A protein surface that mixes charge with grease poses an awkward problem for a binder. The site here, on a bacterial OmpA family protein (the sequence may cover just one domain), has helices carrying arginines and lysines alongside aromatic and aliphatic side chains, with a loop next to them. Each charged residue could be met with an opposite charge or with a nonpolar group laid along its carbon stem, and the site alone does not say which will pay.

The target sequence is: MNYSDFDQNPDYVVETSNKQNDRPAGLEKKIITQLNINFNVNSVTIKSTQLDQLRQMAELMKTYPDTTVVIEGHTDSRGSATKNLEISRRRAQSIKKYFANTFGIAPERITAEGFGDTRPIASNATSEGRRKNRRVLVILYGNAEKP

The starting binder is a 126-residue nanobody: QVQLVESGGGLVQAGGSLRLSCAASGNIRNILSMGWYRQTPGSQRELVATIEYIDGRFAGNTNYVDSVKGRFTISGDNAKNTVYLQMSSLKPEDTAVYYCNLLRWDDDTDEIPDYWGQGTQVTVSS

Backbone model:
């Protein structure tokens, strides 16, 4: 009963009822794709496959200039909440720097935020769960308008 | 802990060529990319070209600012941890200090520090 890939990246797109509001076309966020980068204590967490996925996201952004990316930093529960928030912000900014500089995406299309330990995806009671929580989530958004 | 040593700058006539080199040494494990930026007085540094480092190699995946496409080529020598910028068809607008940049993943902090060389002057006379 091992978990599978369907547990790795919860779809965090909020599918609120945006039909009753005064909603301008094109303001709905739609997740095109997302990537969860786990940071282990060794360097194997950022693998060539994850770098390929980031590159593919960047190529989509070059093809579709209306797209944006949100980068979310997350920690495990060890340490203080204040330090975890700062660390997660720095990690998100690091990925933003890499994404913008390596792939040439305009920085205004990239939002980087940190959430500290407030959004765990696994148990912080185990070493393996804490490893899963130490992550950066990279989410590519498109406009909700139909082509 | 990371040292970047640039070389190859100088004075050149418009239409000419230069080749810049940047050798990396020190604590350079987990390299993600290297690249070249340029800066004129009073301006921000501008990305010129980057090359990805994948699986211990400069993989040939490259990116260029539009103004240098077709004229500049970035490449790497894995054995020497060195990247090059071959600049051809140089224009007076290319006059700047050129800086080498290296991004690596720091597996102790899970951050991506960047490192910069001291810069090398390229001057293109008309």
């Amino acid at each position: 009963m091992n978990y599978s890939d369907f547990d790795q990246n919860p779809d965090y797109v909020v599918e609120t009822s945006n039909k009753q509001n005064d909603r301008p076309a094109g303001l709905e966020k739609k997740i095109i794709t997302q990537l969860n980068i786990n940071f282990n204590v060794n360097s194997v967490t950022i693998k060539s496959t994850q770098l390929d996925q980031l590159r593919q996201m960047a190529e989509l952004m070059k093809t579709y200039p209306d797209t944006t990316v949100v980068i979310e930093g997350h920690t495990d529960s060890r340490g203080s909440a204040t330090k975890n928030l700062e660390i997660s912000r720095r990690r998100a900014q690091s990925i933003k720097k890499y994404f913008a500089n390596t792939f040439g995406i305009a920085p205004e299309r990239i939002t980087a935020e940190g959430f500290g330990d407030t959004r765990p995806i696994a148990s912080n009671a185990t070493s393996e769960g804490r490893r899963k929580n130490r992550r950066v989530l990279v989410i590519l958004y498109g406009n909700a308008e139909k082509p | 802990q990371v040292q970047l040593v640039e070389s190859g700058g100088g004075l050149v006539q418009a239409g000419g060529s230069l080749r810049l080199s940047c050798a990396a040494s020190g604590n350079i494990r987990n390299i993600l990319s290297m690249g070249w930026y340029r800066q004129t007085p009073g301006s921000q540094r501008e990305l010129v070209a980057t090359i990805e480092y994948i699986d211990g190699r400069f993989a040939g995946n490259t990116n260029y600012v539009d103004s240098v496409k077709g004229r500049f080529t970035i490449s790497g020598d894995n054995a020497k941890n060195t990247v090059y910028l071959q600049m051809s068809s140089l224009k007076p607008e290319d006059t700047a200090v050129y800086y080498c940049n290296l991004l690596r993943w720091d597996d102790d902090t899970d951050e991506i520090p960047d490192y910069w060389g001291q810069g090398t002057q390229v001057t293109v006379s008309s």

All the structures and binding effects described here come from computational prediction, and none has been measured. Residues are numbered sequentially along each chain, without an antibody numbering scheme.

In the starting model, the binder's CDR1, CDR2 and nearby framework gather around target Tyr98, Asn101 and Thr102. Its CDR3 runs along the helix from Arg90 to Tyr98 and reaches Phe39, Thr45 and Ile46. A script picks the replacements, and each candidate is compared with the parent sequence, meaning the best design up to that point.

By the model's reckoning, the L32P/I112L variant is a weaker binder than the parent sequence. In the parent, CDR1 Leu32 rests on target Tyr98. CDR3 Ile112 lies against Ser94, Ile95 and Tyr98 while its backbone hydrogen-bonds to Ser94 and Lys97. The variant yields no reliable pose, so its contacts cannot be read. Proline restricts the backbone and leucine branches differently from isoleucine, so either could upset the fit around Tyr98.

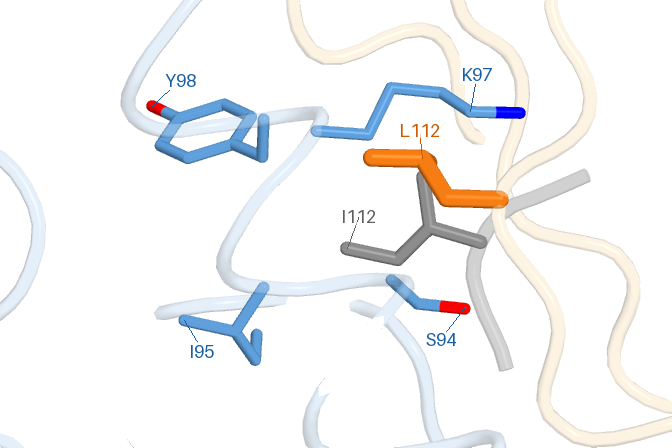
The I112L replacement near target Ser94, Ile95, Lys97 and Tyr98, with the old side chain in gray, the new one in orange and target residues in blue. In every panel, a dashed line is a polar contact in that particular model; the text counts only contacts that most of the models share.

Following E52D/L103R, predicted affinity for the target falls sharply relative to the parent sequence. CDR2 Glu52 starts with a salt bridge to target Arg55 and a contact with Thr102, and CDR3 Leu103 leans on Lys97 and Tyr98. The model cannot place this candidate with confidence. Aspartate shortens the acid's reach, and arginine brings a positive charge close to Lys97. Both are plausible liabilities, but their effects cannot be separated.

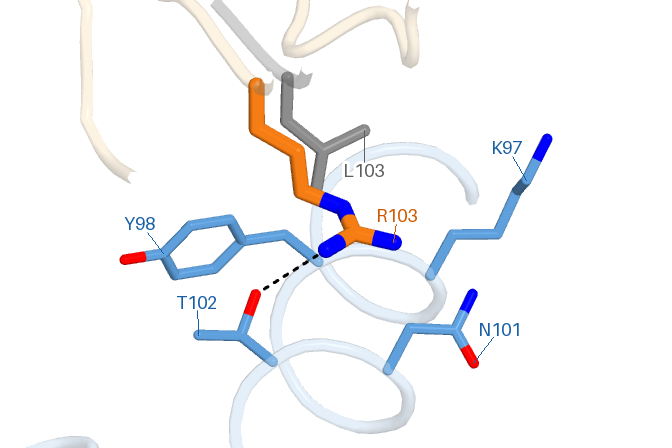
The L103R replacement, shown with target Lys97, Tyr98, Asn101 and Thr102.

For binding to the target, D107N/E111L is predicted to be beneficial. Both replacements remove an acid from CDR3. Asp107 only grazes target Asn42 and Ser43, whereas Asn107 settles against Val44 and Thr45 in the loop. Glu111 forms a salt bridge with Arg90, and Leu111 trades it for broader contact with Ile87, Arg90 and Arg91. Elsewhere, binder Ile54 meets Arg55 and binder Asp110 loses its salt bridge to Arg91.

Arginine has a nonpolar stem beneath its charged tip, and covering that stem may be worth more than an exposed ion pair. The gain belongs to the two replacements together, and both pass into the new parent sequence.

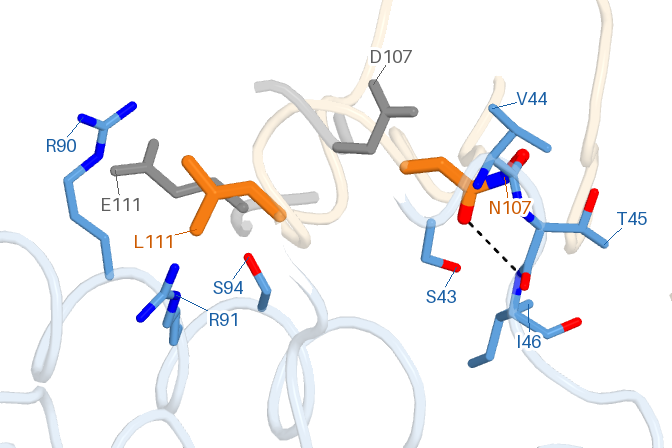
The D107N/E111L replacements, with target Ser43 through Ile46, Arg90, Arg91 and Ser94.

The L32I variant comes out of the model as a weaker binder than the parent sequence. Leu32 now spans target Leu51 and Tyr98, but isoleucine reaches only the tyrosine. Binder Ile112 also loses Tyr98 and Ile54 leaves Arg55, and gains elsewhere, including the return of the Asp110 salt bridge, do not compensate. Since the two side chains are isomers, shape is the likely issue, and leucine stays.

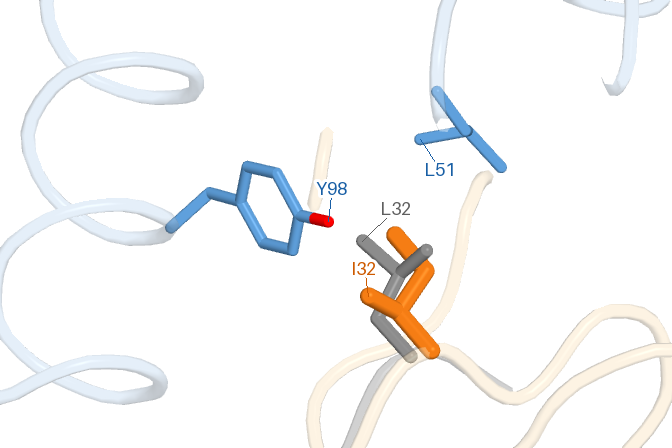
The L32I replacement beside target Leu51 and Tyr98.

Computed affinity after T50V is roughly maintained. Thr50 in CDR2 makes only glancing contact with target Asn101 and Thr102 in this parent, and valine sits against Thr102. Exchanging a hydroxyl for a methyl preserves the shape, and the position seems to accept either. With no clear gain, the parent sequence is unchanged.

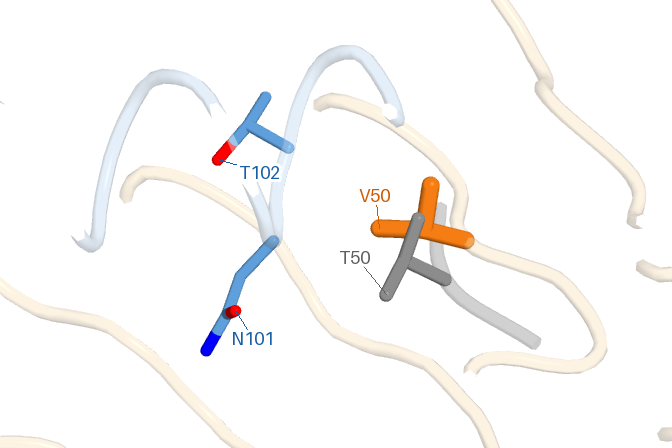
The T50V replacement next to target Asn101 and Thr102.

I54V is predicted to be neutral for binding. Ile54 in CDR2 touches target Arg55, while the shorter valine keeps no consistent contact with the target. That touch appears to contribute little, and the replacement is not carried forward.

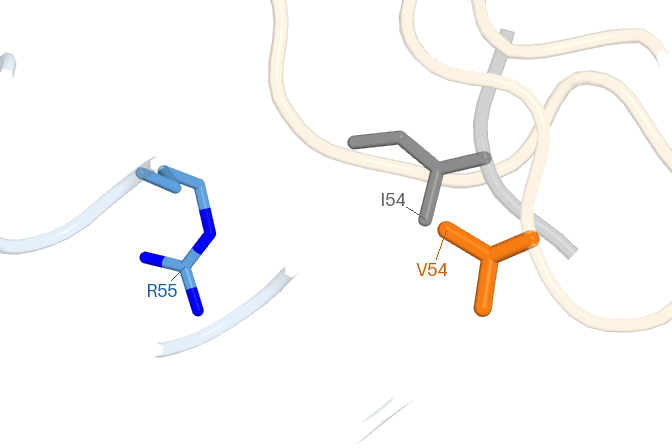
The I54V replacement and target Arg55.

According to the model, the L32F variant binds more weakly than the parent sequence. Leucine's contacts with target Leu51 and Tyr98 give way to a complex too uncertain to interpret. An aromatic ring might seem a natural partner for tyrosine, but it is larger and more rigid than leucine. Together with the isoleucine result, this suggests that the position needs a particular shape as well as hydrophobicity.

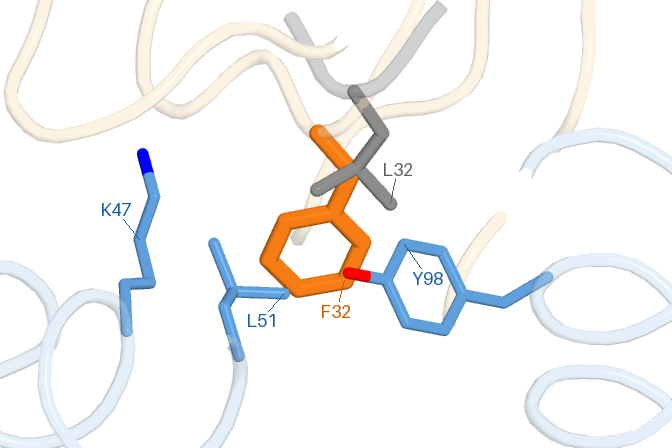
The L32F replacement, with target Lys47, Leu51 and Tyr98.

With S33T, expected affinity stays about level with that of the parent sequence. Serine and threonine at this CDR1 position both hydrogen-bond to target Thr102 and sit against it, so there seems to be room for the extra methyl. Other contacts reshuffle: binder Asn30 gains a hydrogen bond to the Val44 backbone, for example, while Leu32 slips off Leu51. The parent keeps its serine.

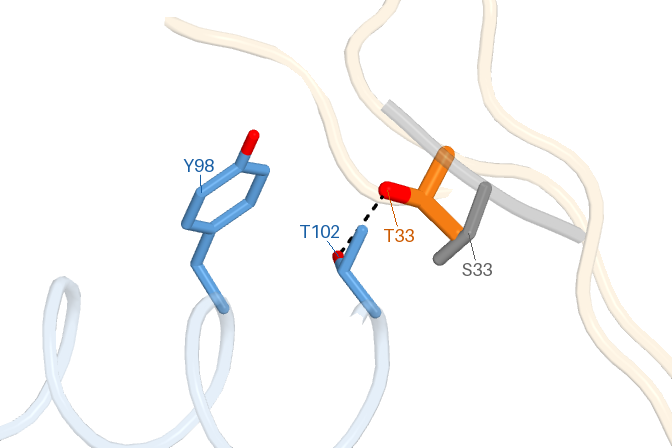
The S33T replacement near target Tyr98 and Thr102.

For binding, N107E is computed to be essentially neutral. Asn107 lies against target Val44 and Thr45. Glutamate retains only Val44, which binder Trp105 now touches as well. An acid is thus tolerated here, hinting that the earlier gain from D107N/E111L does not come simply from removing the charge at 107. Asparagine remains.

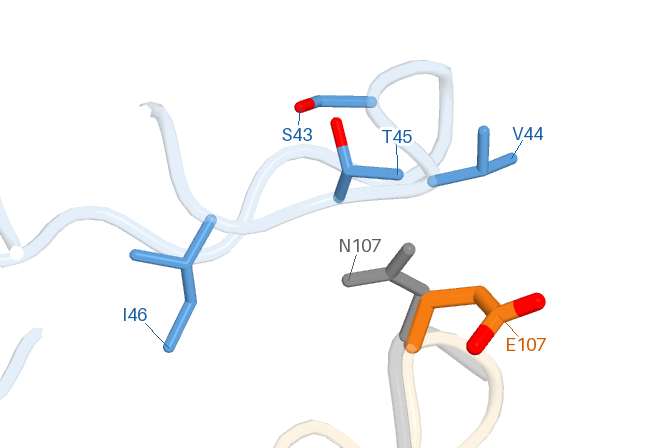
The N107E replacement along target Ser43, Val44, Thr45 and Ile46.

The model rates the L103S/I112N variant a far weaker binder than the parent sequence. In the parent's CDR3, Leu103 covers target Lys97, and Ile112 contacts Ser94 and Tyr98 while making its backbone hydrogen bonds to the helix. No dependable pose emerges once both are polar. Lost nonpolar contact along the helix is a reasonable explanation, though the cost cannot be assigned to either replacement alone.

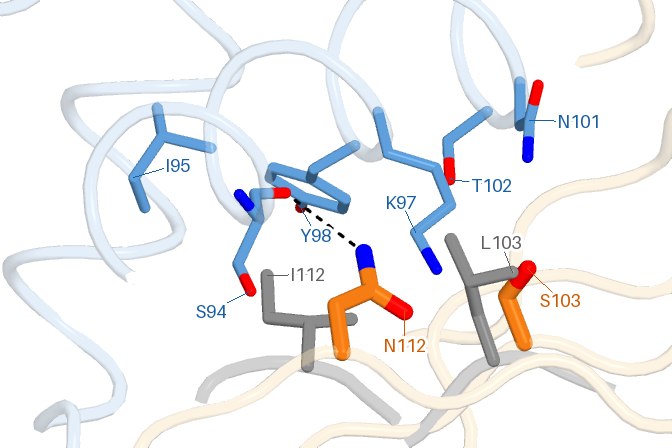
The L103S/I112N replacements, with target Ser94, Ile95, Lys97, Tyr98, Asn101 and Thr102.

Predicted affinity following D110L is about the same as the parent's. Asp110 in CDR3 rests on target Phe39. Leucine keeps that contact and adds Arg91, and binder Thr50 moves against Thr102. A nonpolar side chain looks better suited to a phenyl ring, yet the added contacts bring no clear benefit, and the candidate is set aside.

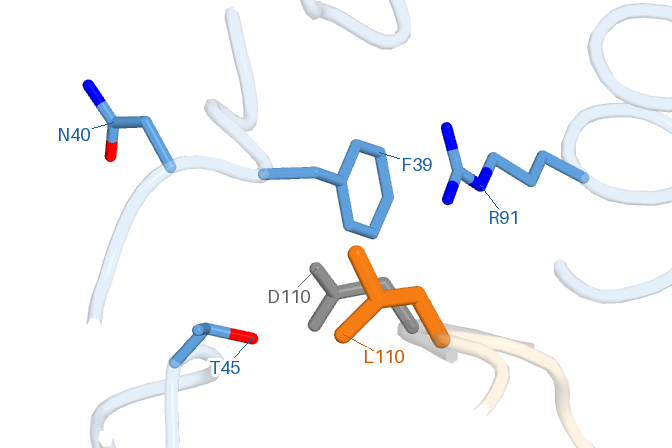
The D110L replacement among target Phe39, Asn40, Thr45 and Arg91.

W105L is beneficial for binding in the prediction. Trp105 in CDR3 contacts target Phe39 and Ile46, and leucine retains only Ile46. Meanwhile binder Asp110 comes to lie against Thr45 and hydrogen-bonds to it. Removing the bulky indole may let CDR3 sit more comfortably against the target loop, even at the price of a hydrophobic contact. Leu105 joins the parent sequence.

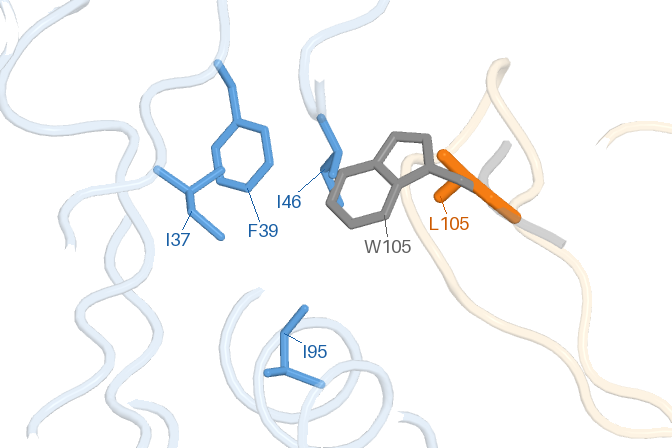
The W105L replacement, with target Ile37, Phe39, Ile46 and Ile95.

On this updated background, the I54V variant is modelled to bind about as well as the parent sequence. Valine again gives up isoleucine's contact with target Arg55 without finding a lasting substitute. The repeat supports the view that this contact is dispensable, and Ile54 is retained.

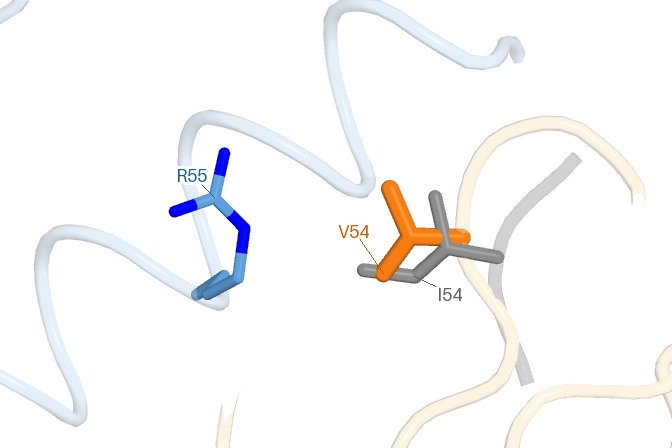
The I54V replacement alongside target Arg55.

After S33D, computed affinity drops steeply from that of the parent sequence. Ser33 sits against target Thr102 and hydrogen-bonds to it, but with aspartate the model finds no convincing arrangement. Threonine is tolerated here, so a modest increase in size is unlikely to be the whole cause. More probably, a carboxylate is costly to shield from water and cannot donate a hydrogen bond as a hydroxyl does. Serine stays.

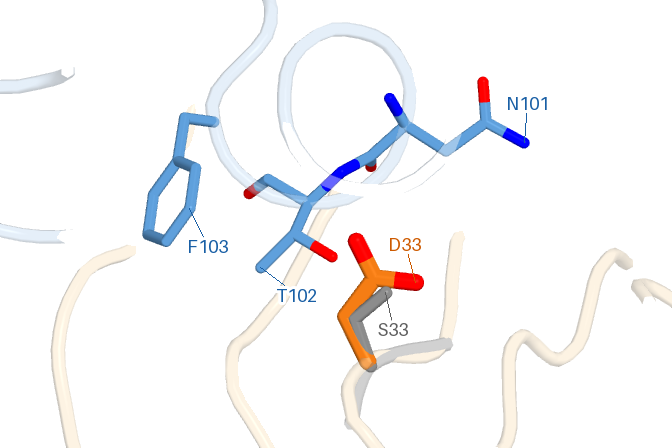
The S33D variant laid onto the parent's pose, with target Asn101, Thr102 and Phe103.

For binding to the target, D110G is predicted to be strongly beneficial. Asp110 contacts target Phe39, Thr45 and Ile46 and hydrogen-bonds to Thr45, while glycine only skims Val44 through Ile46. Its neighbors make up the ground. Binder Asn107 leaves Val44 to sit against Thr45 and take over the hydrogen bond, and Leu111 regains contact with Ile87. Farther away, binder Glu52 loses touch with Thr102.

Leucine at 110 brought no gain, albeit with Trp105 still present, so losing the charge is probably not the whole story. Glycine's small size and backbone freedom may let the residues on either side seat themselves better. The replacement is kept.

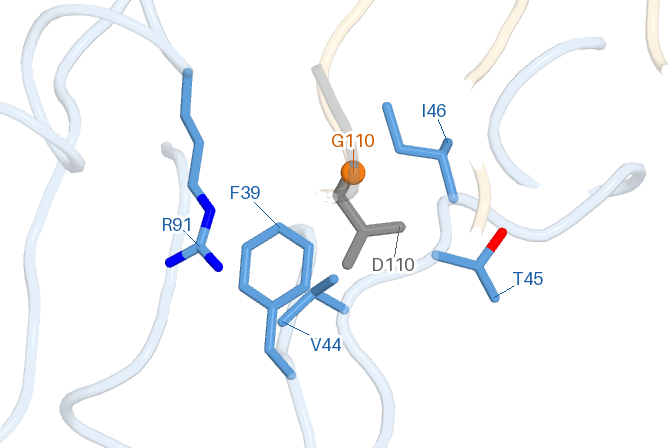
The D110G replacement, with target Phe39, Val44, Thr45, Ile46 and Arg91.

The best design overall is therefore W105L/D107N/D110G/E111L, with every change in CDR3. It has a confidently modelled interface and is predicted to bind far better than the starting nanobody.

Its sequence is: QVQLVESGGGLVQAGGSLRLSCAASGNIRNILSMGWYRQTPGSQRELVATIEYIDGRFAGNTNYVDSVKGRFTISGDNAKNTVYLQMSSLKPEDTAVYYCNLLRLDNDTGLIPDYWGQGTQVTVSS

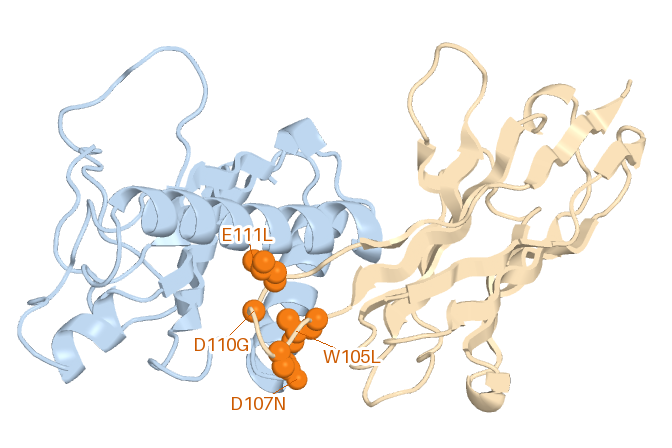
The whole final complex, with the target in pale blue, the binder in pale orange and the side chains that differ from the start as orange spheres.

For this target, the predictions favor nonpolar side chains of the right shape along the helices. Binder Leu32 spans target Leu51 and Tyr98, Leu103 covers Lys97 and Asn101, Leu111 lies across Ile87, Arg90 and Arg91, and Ile112 meets Ser94 and Tyr98. The evidence is most direct at 32, since the other positions change only in pairs.

Around target Thr102, they favor a small hydroxyl side chain, serine or threonine, at binder position 33. The final model also has hydrogen bonds from binder Tyr37 to Asn101 and from Asn63 to Lys62, and a salt bridge from Asp114 to Lys97, although no candidate tests these. Beside the target loop, the preference is for less bulk: leucine at 105 against Ile46 and glycine at 110, with Asn107 hydrogen-bonding to Thr45. Positions 50 and 54 tolerate valine, and 107 accepts glutamate on the background tested.

The predictions argue against isoleucine or phenylalanine at 32, aspartate at 33, and making 103 and 112 polar together. They also caution against answering every arginine with an acid, because the best design gives up the starting salt bridges to Arg90 and Arg91 and lays a leucine across both.